# Fitting an antibody to 3-dehydroquinate dehydratase

Let's begin with a phenylalanine. It sits on a loop of our target, bacterial 3-dehydroquinate dehydratase, at a site where helices and strands offer further hydrophobic surface. Our binder is an antibody Fv, and both its heavy chain (HC) and light chain (LC) meet this residue.

Here is the target: MADIAVIHGPNLNMLGKREPEIYGAMEFDQLNEAIRRMGEQLGHNVQIFQSNHEGAIVDYIQGLSGKSNAIVINPGAFTHTSIAIRDALLAVGIPVIEVHMSNIHKREKFRTKSYICDIALGSIIGFGAQSYLLALAALSGVLGGQKQ

And here is our starting design: VH: DVQLQESGPSLVKPSQTLSLTCSVTGDSITNNLQSWIRKFPGNRLEYMGYVLSERFINYNPSLKSRISITRDTSKNQYYLDLNSVTTEDTATYYCANNLFDYWGQGTLVTVSA VL: DIVLTQSPATLSVTPGNSVSLSCRASQSVTYFLHWYQQKSHESPRLLIKYAKESLSGIPSRFSGSGSGTDFTLSINSVETEDFGMYFCQQLGTLTPTFGGGTKLEIK

Co-folded model of the target and the binder:
């Protein structure tokens, strides 16, 4: 059993209400239910946090030190701007998978830079809500191997 | 524009390894999920596994002791190896991309002595 | 493993009529359920993503509904090109699984 924190950045709480061609029609509560169910199937304890505020995300990450075994983070727009979130992730030293629902490499050029990708175990990009589920599945393999 | 093409032998003997190649055109496989699915006689579909990267691999537990899925991003190809086949592995094998958005045409593999 | 049960196994319909195909999951998959069409001698074709999400290039007569365990694919005013097999697939668990299919045939 591992403790996994799933972090949603800005505007992810608006899923199902706008930009369905980019994010699909899935509502935020439905996404989070699916995340919790995947965690249960994998035998993990999953907690979910969402904020539009960079500092709140930083504070939340700092609070995971000694409590969480892995982080799945969709930093939203902060992907492209936040050294603060990057530094918080480095400071806690918890394994991280970066996720994005849309393919940020097929959007505006300013969305191709990630301050998270080079410190993450990997990135899962452009699979909609499935990006989160794939990340949880990937962590099961990674954390299982690390038990040794 | 995305096309997938399976290739490999149509006949394999029991106990041998079934090896298939999926060639992808129209998109790079580097950041994409690549899957194998098979369809048995009688129209039953079975997910076999996927590779997302060399570290992010998932196999159907029913196959995990016999299956290997790999890729070569420089050739834009991914591969299926299924060891120790039996006649029950006779099926049409499909490769698929990006959570099954795009499927190849399928290739029938018969396992027979 | 999540078992997907599709009903009916075979559905005969006169072109122009509307039909509904059922997919029931043994456990909730929330809405991580896709629908596929497979015509004779063709590969599967994705029709509907995530229970109800429409796709470019798929006729608007195809629509999906449901969540949790009960899902429906609806085809308004069936056309002759629509005959073939229809499969549901869940992707809400570690191992994706497929339903047994519904054959749509001309009455």
């Amino acid at each position: 059993m591992a403790d996994i924190a799933v972090i949603h950045g800005p505007n992810l709480n608006m899923l199902g209400k706008r930009e369905p061609e980019i994010y699909g029609a899935m509502e935020f509560d439905q996404l989070n239910e699916a995340i919790r169910r995947m965690g249960e199937q994998l035998g993990h304890n999953v907690q979910i946090f969402q904020s539009n505020h960079e500092g709140a995300i930083v504070d939340y990450i700092q609070g995971l030190s000694g409590k969480s075994n892995a982080i799945v983070i969709n930093p939203g727009a902060f992907t492209h701007t936040s050294i603060a979130i990057r530094d918080a992730l480095l400071a806690v030293g918890i394994p991280v998978i970066e996720v994005h629902m849309s393919n940020i490499h097929k959007r505006e050029k300013f969305r191709t830079k990630s301050y998270i990708c080079d410190i993450a175990l990997g990135s899962i990009i452009g699979f909609g809500a499935q990006s989160y589920l794939l990340a949880l599945a990937a962590l099961s393999g990674v954390l299982g191997g690390q038990k040794q | 524009d995305v096309q997938l093409q399976e290739s490999g032998p149509s006949l394999v003997k029991p106990s041998q390894t079934l090896s298939l190649t999926c060639s992808v055109t129209g998109d790079s496989i580097t950041n994409n999920l690549q899957s194998w699915i098979r369809k048995f006689p009688g129209n039953r579909l079975e997910y076999m596994g996927y590779v997302l990267s060399e570290r992010f691999i998932n196999y159907n537990p029913s196959l995990k002791s016999r299956i290997s899925i790999t890729r070569d991003t420089s050739k834009n190809q991914y591969y299926l190896d299924l060891n120790s086949v039996t006649t029950e592995d006779t099926a049409t094998y499909y490769c698929a991309n990006n959570l099954f958005d795009y499927w190849g045409q399928g290739t029938l593999v018969t396992v027979s002595a | 493993d999540i078992v997907l049960t599709q009903s009916p196994a075979t559905l005969s319909v006169t072109p122009g009529n509307s039909v509904s195909l059922s997919c029931r999951a043994s456990q909730s998959v929330t809405y991580f359920l896709h629908w596929y069409q497979q015509k004779s001698h063709e590969s599967p074709r994705l029709l509907i993503k995530y229970a109800k999400e429409s796709l470019s290039g798929i006729p608007s007569r195809f629509s999906g509904s449901g969540s949790g365990t009960d899902f429906t694919l609806s085809i308004n005013s069936v056309e002759t090109e629509d005959f073939g097999m229809y499969f549901c697939q869940q992707l809400g668990t570690l191992t994706p699984t497929f339903g047994g299919g519904t054959k749509l045939e001309i009455k």

The structures and binding effects all come from a model, so experiments could tell a different story. Numbering runs sequentially along each chain, and residues without HC or LC belong to the target. Each round edits the working design, our best so far.

## Round 1

We start with HC L99E and LC Y50L. HC L99 rests against F127 and Q130, while LC Y50 touches M26 and hydrogen-bonds to the F127 backbone.

The pair is predicted to be very harmful. The model cannot place the antibody reliably, perhaps partly because a charge beside F127 is costly to bury.

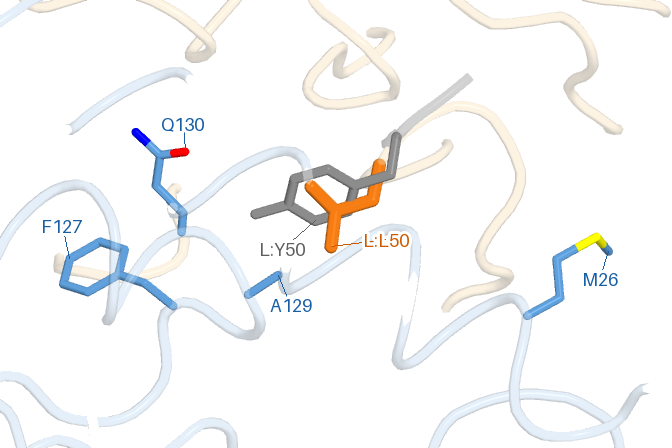
LC Y50L near M26 and F127, with the old side chain gray, the new one orange and target residues blue. Each close-up shows one of several predicted models, with close polar atoms joined by dashes; the text follows the consensus of the predictions, so the two can differ.

## Round 2

Next come HC F56L and LC Y31D. HC F56 spans I97, G122, I124 and A138, and LC Y31 leans on Q30.

This is predicted to be harmless but no improvement, so we keep neither edit. The leucine retains only A138, while the aspartate meets M26 and Q30. Elsewhere, LC Y50 gains A129 and HC D27 loses its salt bridge to K106. Gains and losses may cancel.

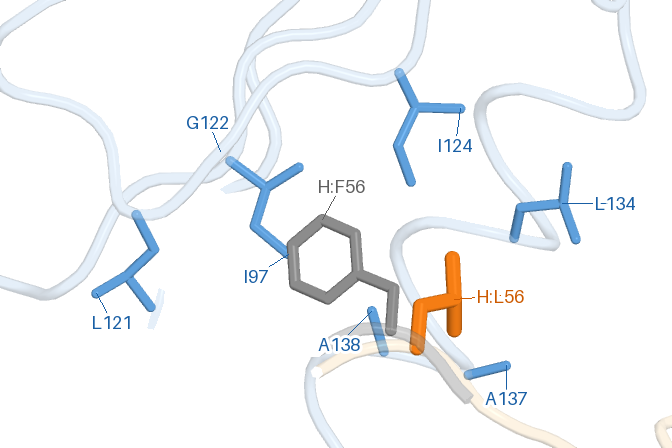
HC F56L beside I97, G122, I124 and A138.

## Round 3

Now consider LC F32I/T93Y. The phenylalanine nestles among M26, A34, A129, Q130 and L133, and the threonine touches Q41.

These edits are expected to hurt badly, and no trustworthy pose emerges. Isoleucine's branch near the backbone may fit poorly, or tyrosine may crowd the helix carrying Q41.

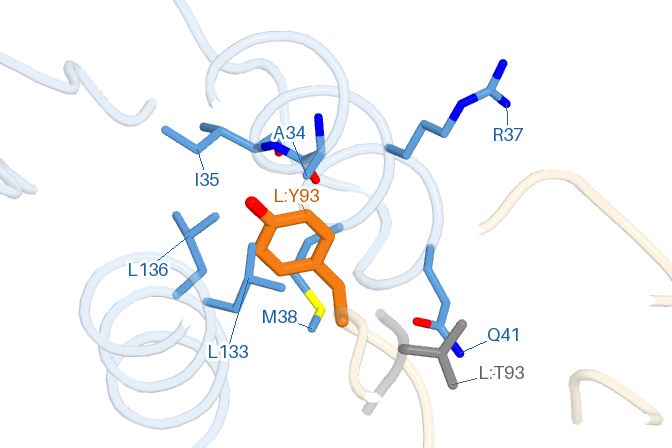
LC T93Y, overlaid on the earlier pose, near R37, M38 and Q41.

## Round 4

What about HC L52Y/F56Y? Both sit in CDR-H2, the leucine against I124 and F127, the phenylalanine on the patch around I97.

The change is predicted to diminish binding sharply, leaving the pose uncertain. This greasy surface plausibly has little room for extra bulk and hydroxyl groups.

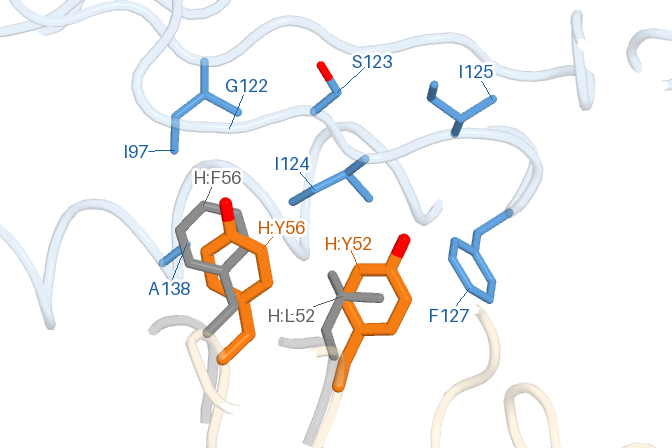
HC L52Y/F56Y with I97, I124 and F127.

## Round 5

Here we try HC N31T and LC T30S. The asparagine only grazes I125 and F127, while LC T30 lies against E33 and A34.

Together they are expected to hurt. Neither new residue holds a steady contact, and LC Y50 loses M26. Serine lacks threonine's methyl group, which may matter against this helix.

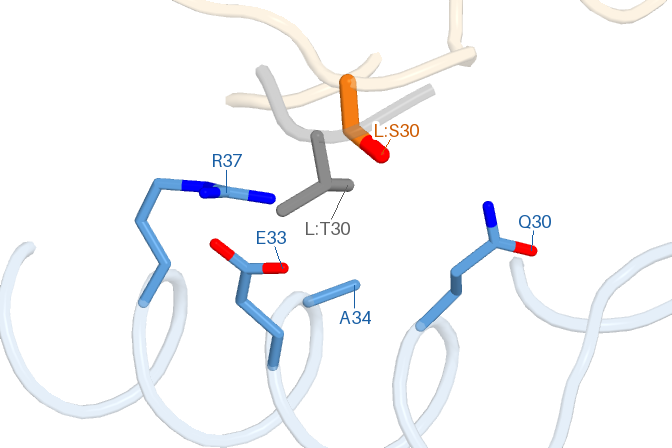
LC T30S alongside Q30, E33 and A34.

## Round 6

Take LC F32G/G92Y. It removes the ring between M26 and L133 and adds one where glycine skims M38, Q41 and L133.

The swap is predicted to be severely harmful. With no dependable pose, we can only suspect a cavity at LC position 32 or an awkward fit for a rigid ring at LC position 92.

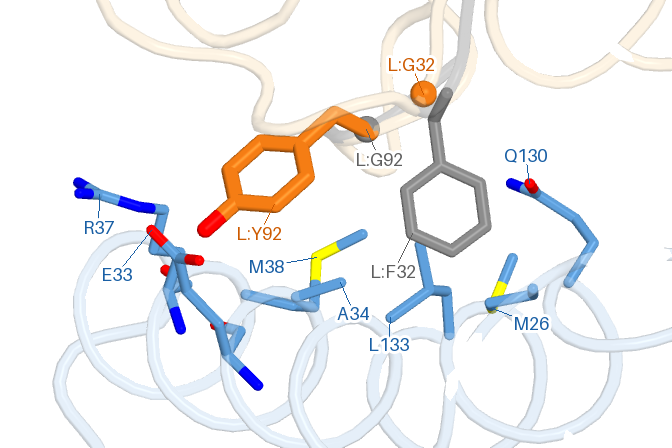
LC F32G/G92Y, superimposed on the earlier pose, among M26, A34, M38 and L133.

## Round 7

We turn to HC Y50F/L99I. The tyrosine contacts L134, and the leucine contacts F127 and Q130.

This pair is predicted to diminish binding. Both replacements keep those partners, but HC F56 leaves I97, G122 and I124 for L134. Small changes in shape may be dislodging a neighbour.

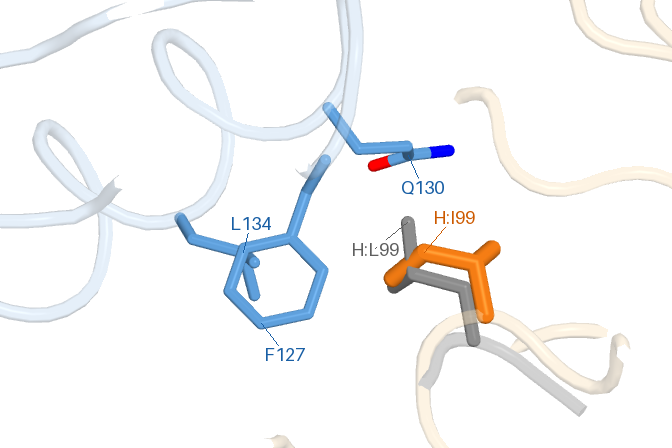
HC L99I against F127, Q130 and L134.

## Round 8

Now for HC R55L and LC T93V. The arginine rests on L121 and hydrogen-bonds to its backbone, and the threonine meets Q41.

The combination is predicted to be harmful. Leucine finds V142 instead, and valine merely brushes M38. The added hydrophobicity apparently fails to repay the lost interactions.

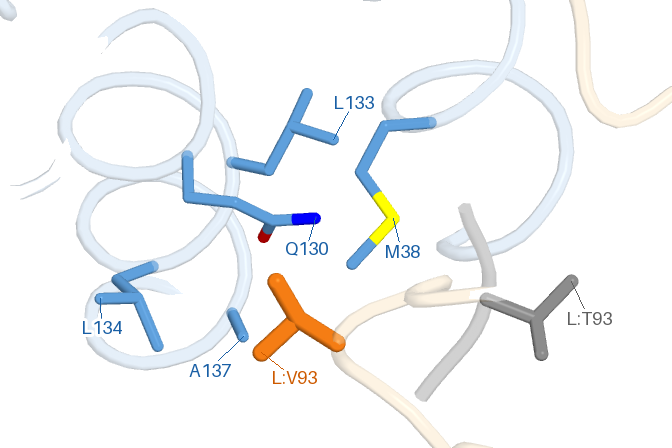
LC T93V near M38 and L133, with the old binder overlaid on the new pose.

## Round 9

Still on the starting design, we try LC T30V/Y31F/F32L. These CDR-L1 residues cover Q30, E33 and A34, with LC F32 also reaching M26 and the helix carrying Q130.

The trio is predicted to boost binding and enters the working design. LC V30 adds Q30, and LC F31 adds M26 and A129, while LC L32 makes only glancing contact. Hydrophobic packing seems to shift along the loop, though no single edit can claim the credit.

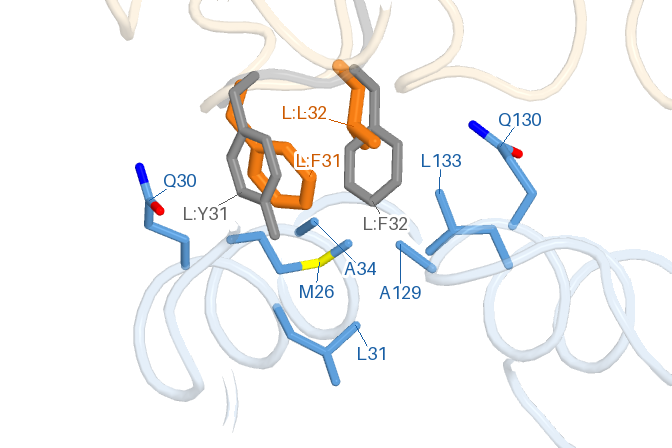
LC Y31F/F32L amid M26, Q30, A129 and L133.

## Round 10

Next are HC R55D and LC F31I. The arginine bonds to the L121 backbone, and the phenylalanine touches M26, Q30 and A129.

They are expected neither to help nor to hurt, so the working design stands. Aspartate finds no stable partner, and isoleucine keeps M26 and Q30. The L121 bond therefore looks dispensable here.

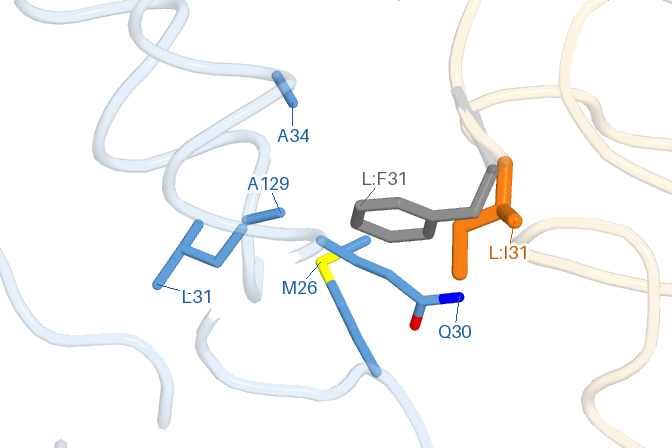
LC F31I beside M26, Q30 and A129.

## Round 11

LC F31I/E53D replaces that same ring at M26, Q30 and A129, and shortens a glutamate that hydrogen-bonds to the A25 backbone.

This is predicted to be helpful, and we carry both edits forward. Isoleucine again holds M26 and Q30. Aspartate keeps the bond and adds contact with G24, although HC L99 loses F127. The shorter acid may suit this target loop, but it is never tested alone.

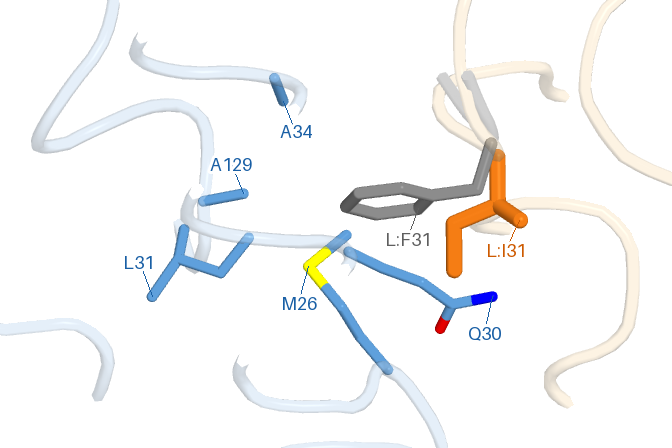
LC F31I facing M26, Q30 and A34.

## Round 12

Consider HC N98D with LC V30Y. The asparagine lies on F127, and the valine on Q30, E33 and A34.

These edits are predicted to diminish binding greatly, and the model settles on no clear arrangement. Charge beside F127 or bulk against the helix could be responsible.

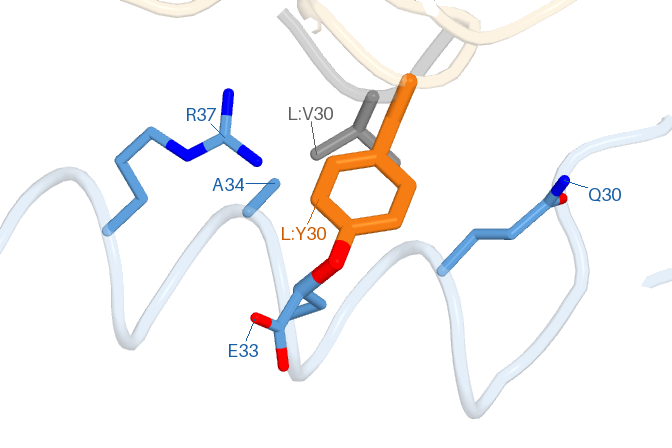
LC V30Y next to Q30, E33, A34 and R37.

## Round 13

We move to LC S28L/Y50V. The serine lightly touches E33 and R37, and the tyrosine still engages M26 and the F127 backbone.

The pair is expected to hurt a great deal. There is no reliable pose, so contacts cannot tell us which edit matters.

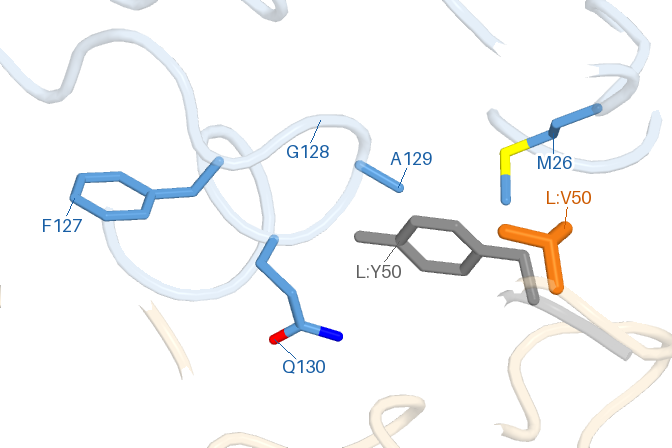
LC Y50V, placed on the earlier pose, near M26 and F127.

## Round 14

Now we combine HC N98D with LC Y50R. Both original residues contact F127, and the tyrosine also touches M26.

This is predicted to be highly harmful, with no convincing pose. HC N98D has now appeared in two large setbacks, which suggests an unwelcome charge without proving it.

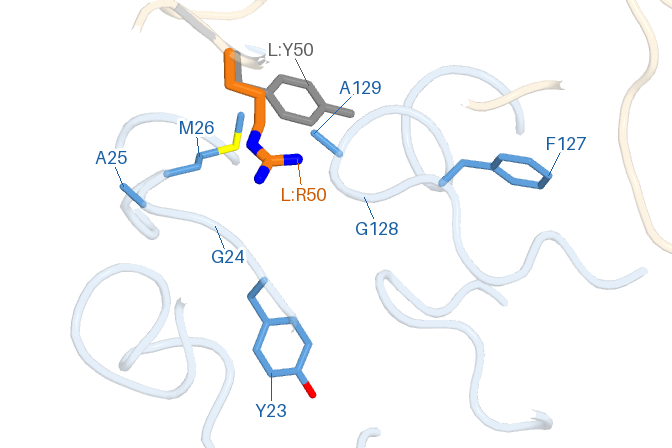
LC Y50R, mapped onto the earlier pose, near A25, M26 and F127.

## Round 15

Here HC N31A joins LC L91Q/L94R. The asparagine grazes F127, LC L91 contacts Q130, and LC L94 rests on L42 and A137 while its backbone bonds to Q41.

The set is expected to hurt substantially. Alanine and glutamine preserve the old contacts, but arginine keeps only L42, and LC D53 loses G24. A long, charged side chain probably suits the patch at L42 and A137 poorly.

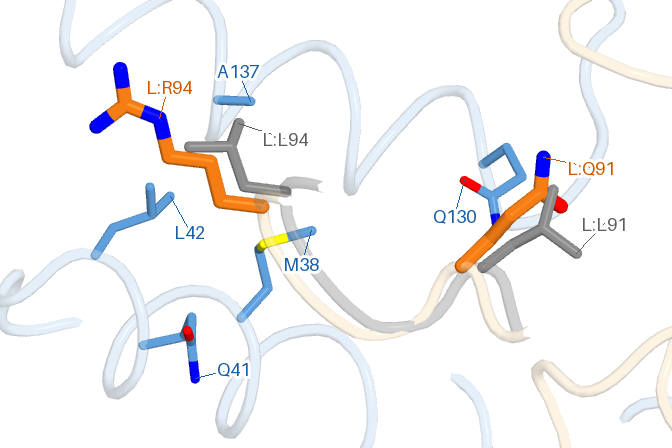
LC L91Q/L94R with Q41, L42, Q130 and A137.

## Round 16

Take LC Y50D/G92L. The tyrosine holds M26 and the F127 backbone, while the glycine scarcely reaches M38 and L133.

The pair is predicted to boost binding, and we keep it. Leucine settles against A34 and R37, the LC S28 backbone bonds to R37, LC L32 gains M26, and LC L94 gains M38. Aspartate only brushes M26, and both the F127 hydrogen bond and the K106 salt bridge disappear. Better packing along the helix may outweigh those losses.

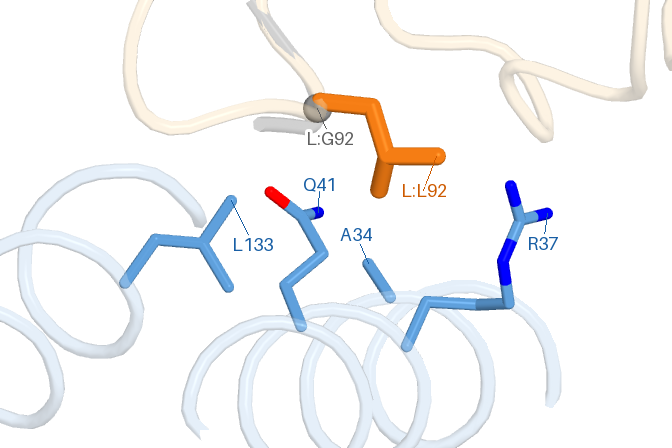
LC G92L beside A34, R37, Q41 and L133.

## What this target wants

Our best design carries LC T30V/Y31I/F32L/Y50D/E53D/G92L with an unchanged HC. Its interface is modelled confidently, and it is predicted to bind far better than the start.

Here is its sequence: VH: DVQLQESGPSLVKPSQTLSLTCSVTGDSITNNLQSWIRKFPGNRLEYMGYVLSERFINYNPSLKSRISITRDTSKNQYYLDLNSVTTEDTATYYCANNLFDYWGQGTLVTVSA VL: DIVLTQSPATLSVTPGNSVSLSCRASQSVVILLHWYQQKSHESPRLLIKDAKDSLSGIPSRFSGSGSGTDFTLSINSVETEDFGMYFCQQLLTLTPTFGGGTKLEIK

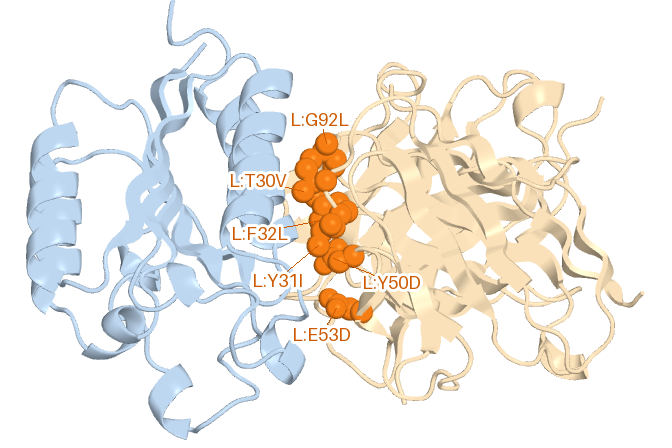
The final complex, with the target pale blue, the binder pale orange and changed side chains as orange spheres.

On the HC side, the predictions favor keeping what we have: uncharged HC L33, HC N98 and HC L99 around F127, HC Y50 on L134, and hydrophobic HC L52 and HC F56 over the strands.

On the LC side, they favor medium aliphatic side chains at positions 30 to 32, 92 and 94, covering M26 and the helix from Q30 to L42. LC T93 stays against Q41, and a short acid at LC position 53 meets G24 and A25. LC Y50 is replaceable, though the only favorable case pairs aspartate with LC L92.

They disfavor acids at HC positions 98 and 99, arginine at LC position 94, and new tyrosines at HC positions 52 and 56 or LC positions 30, 92 and 93. Since every edit has company, these preferences are inferences, but together they point toward snug hydrophobic packing without excess bulk or buried charge.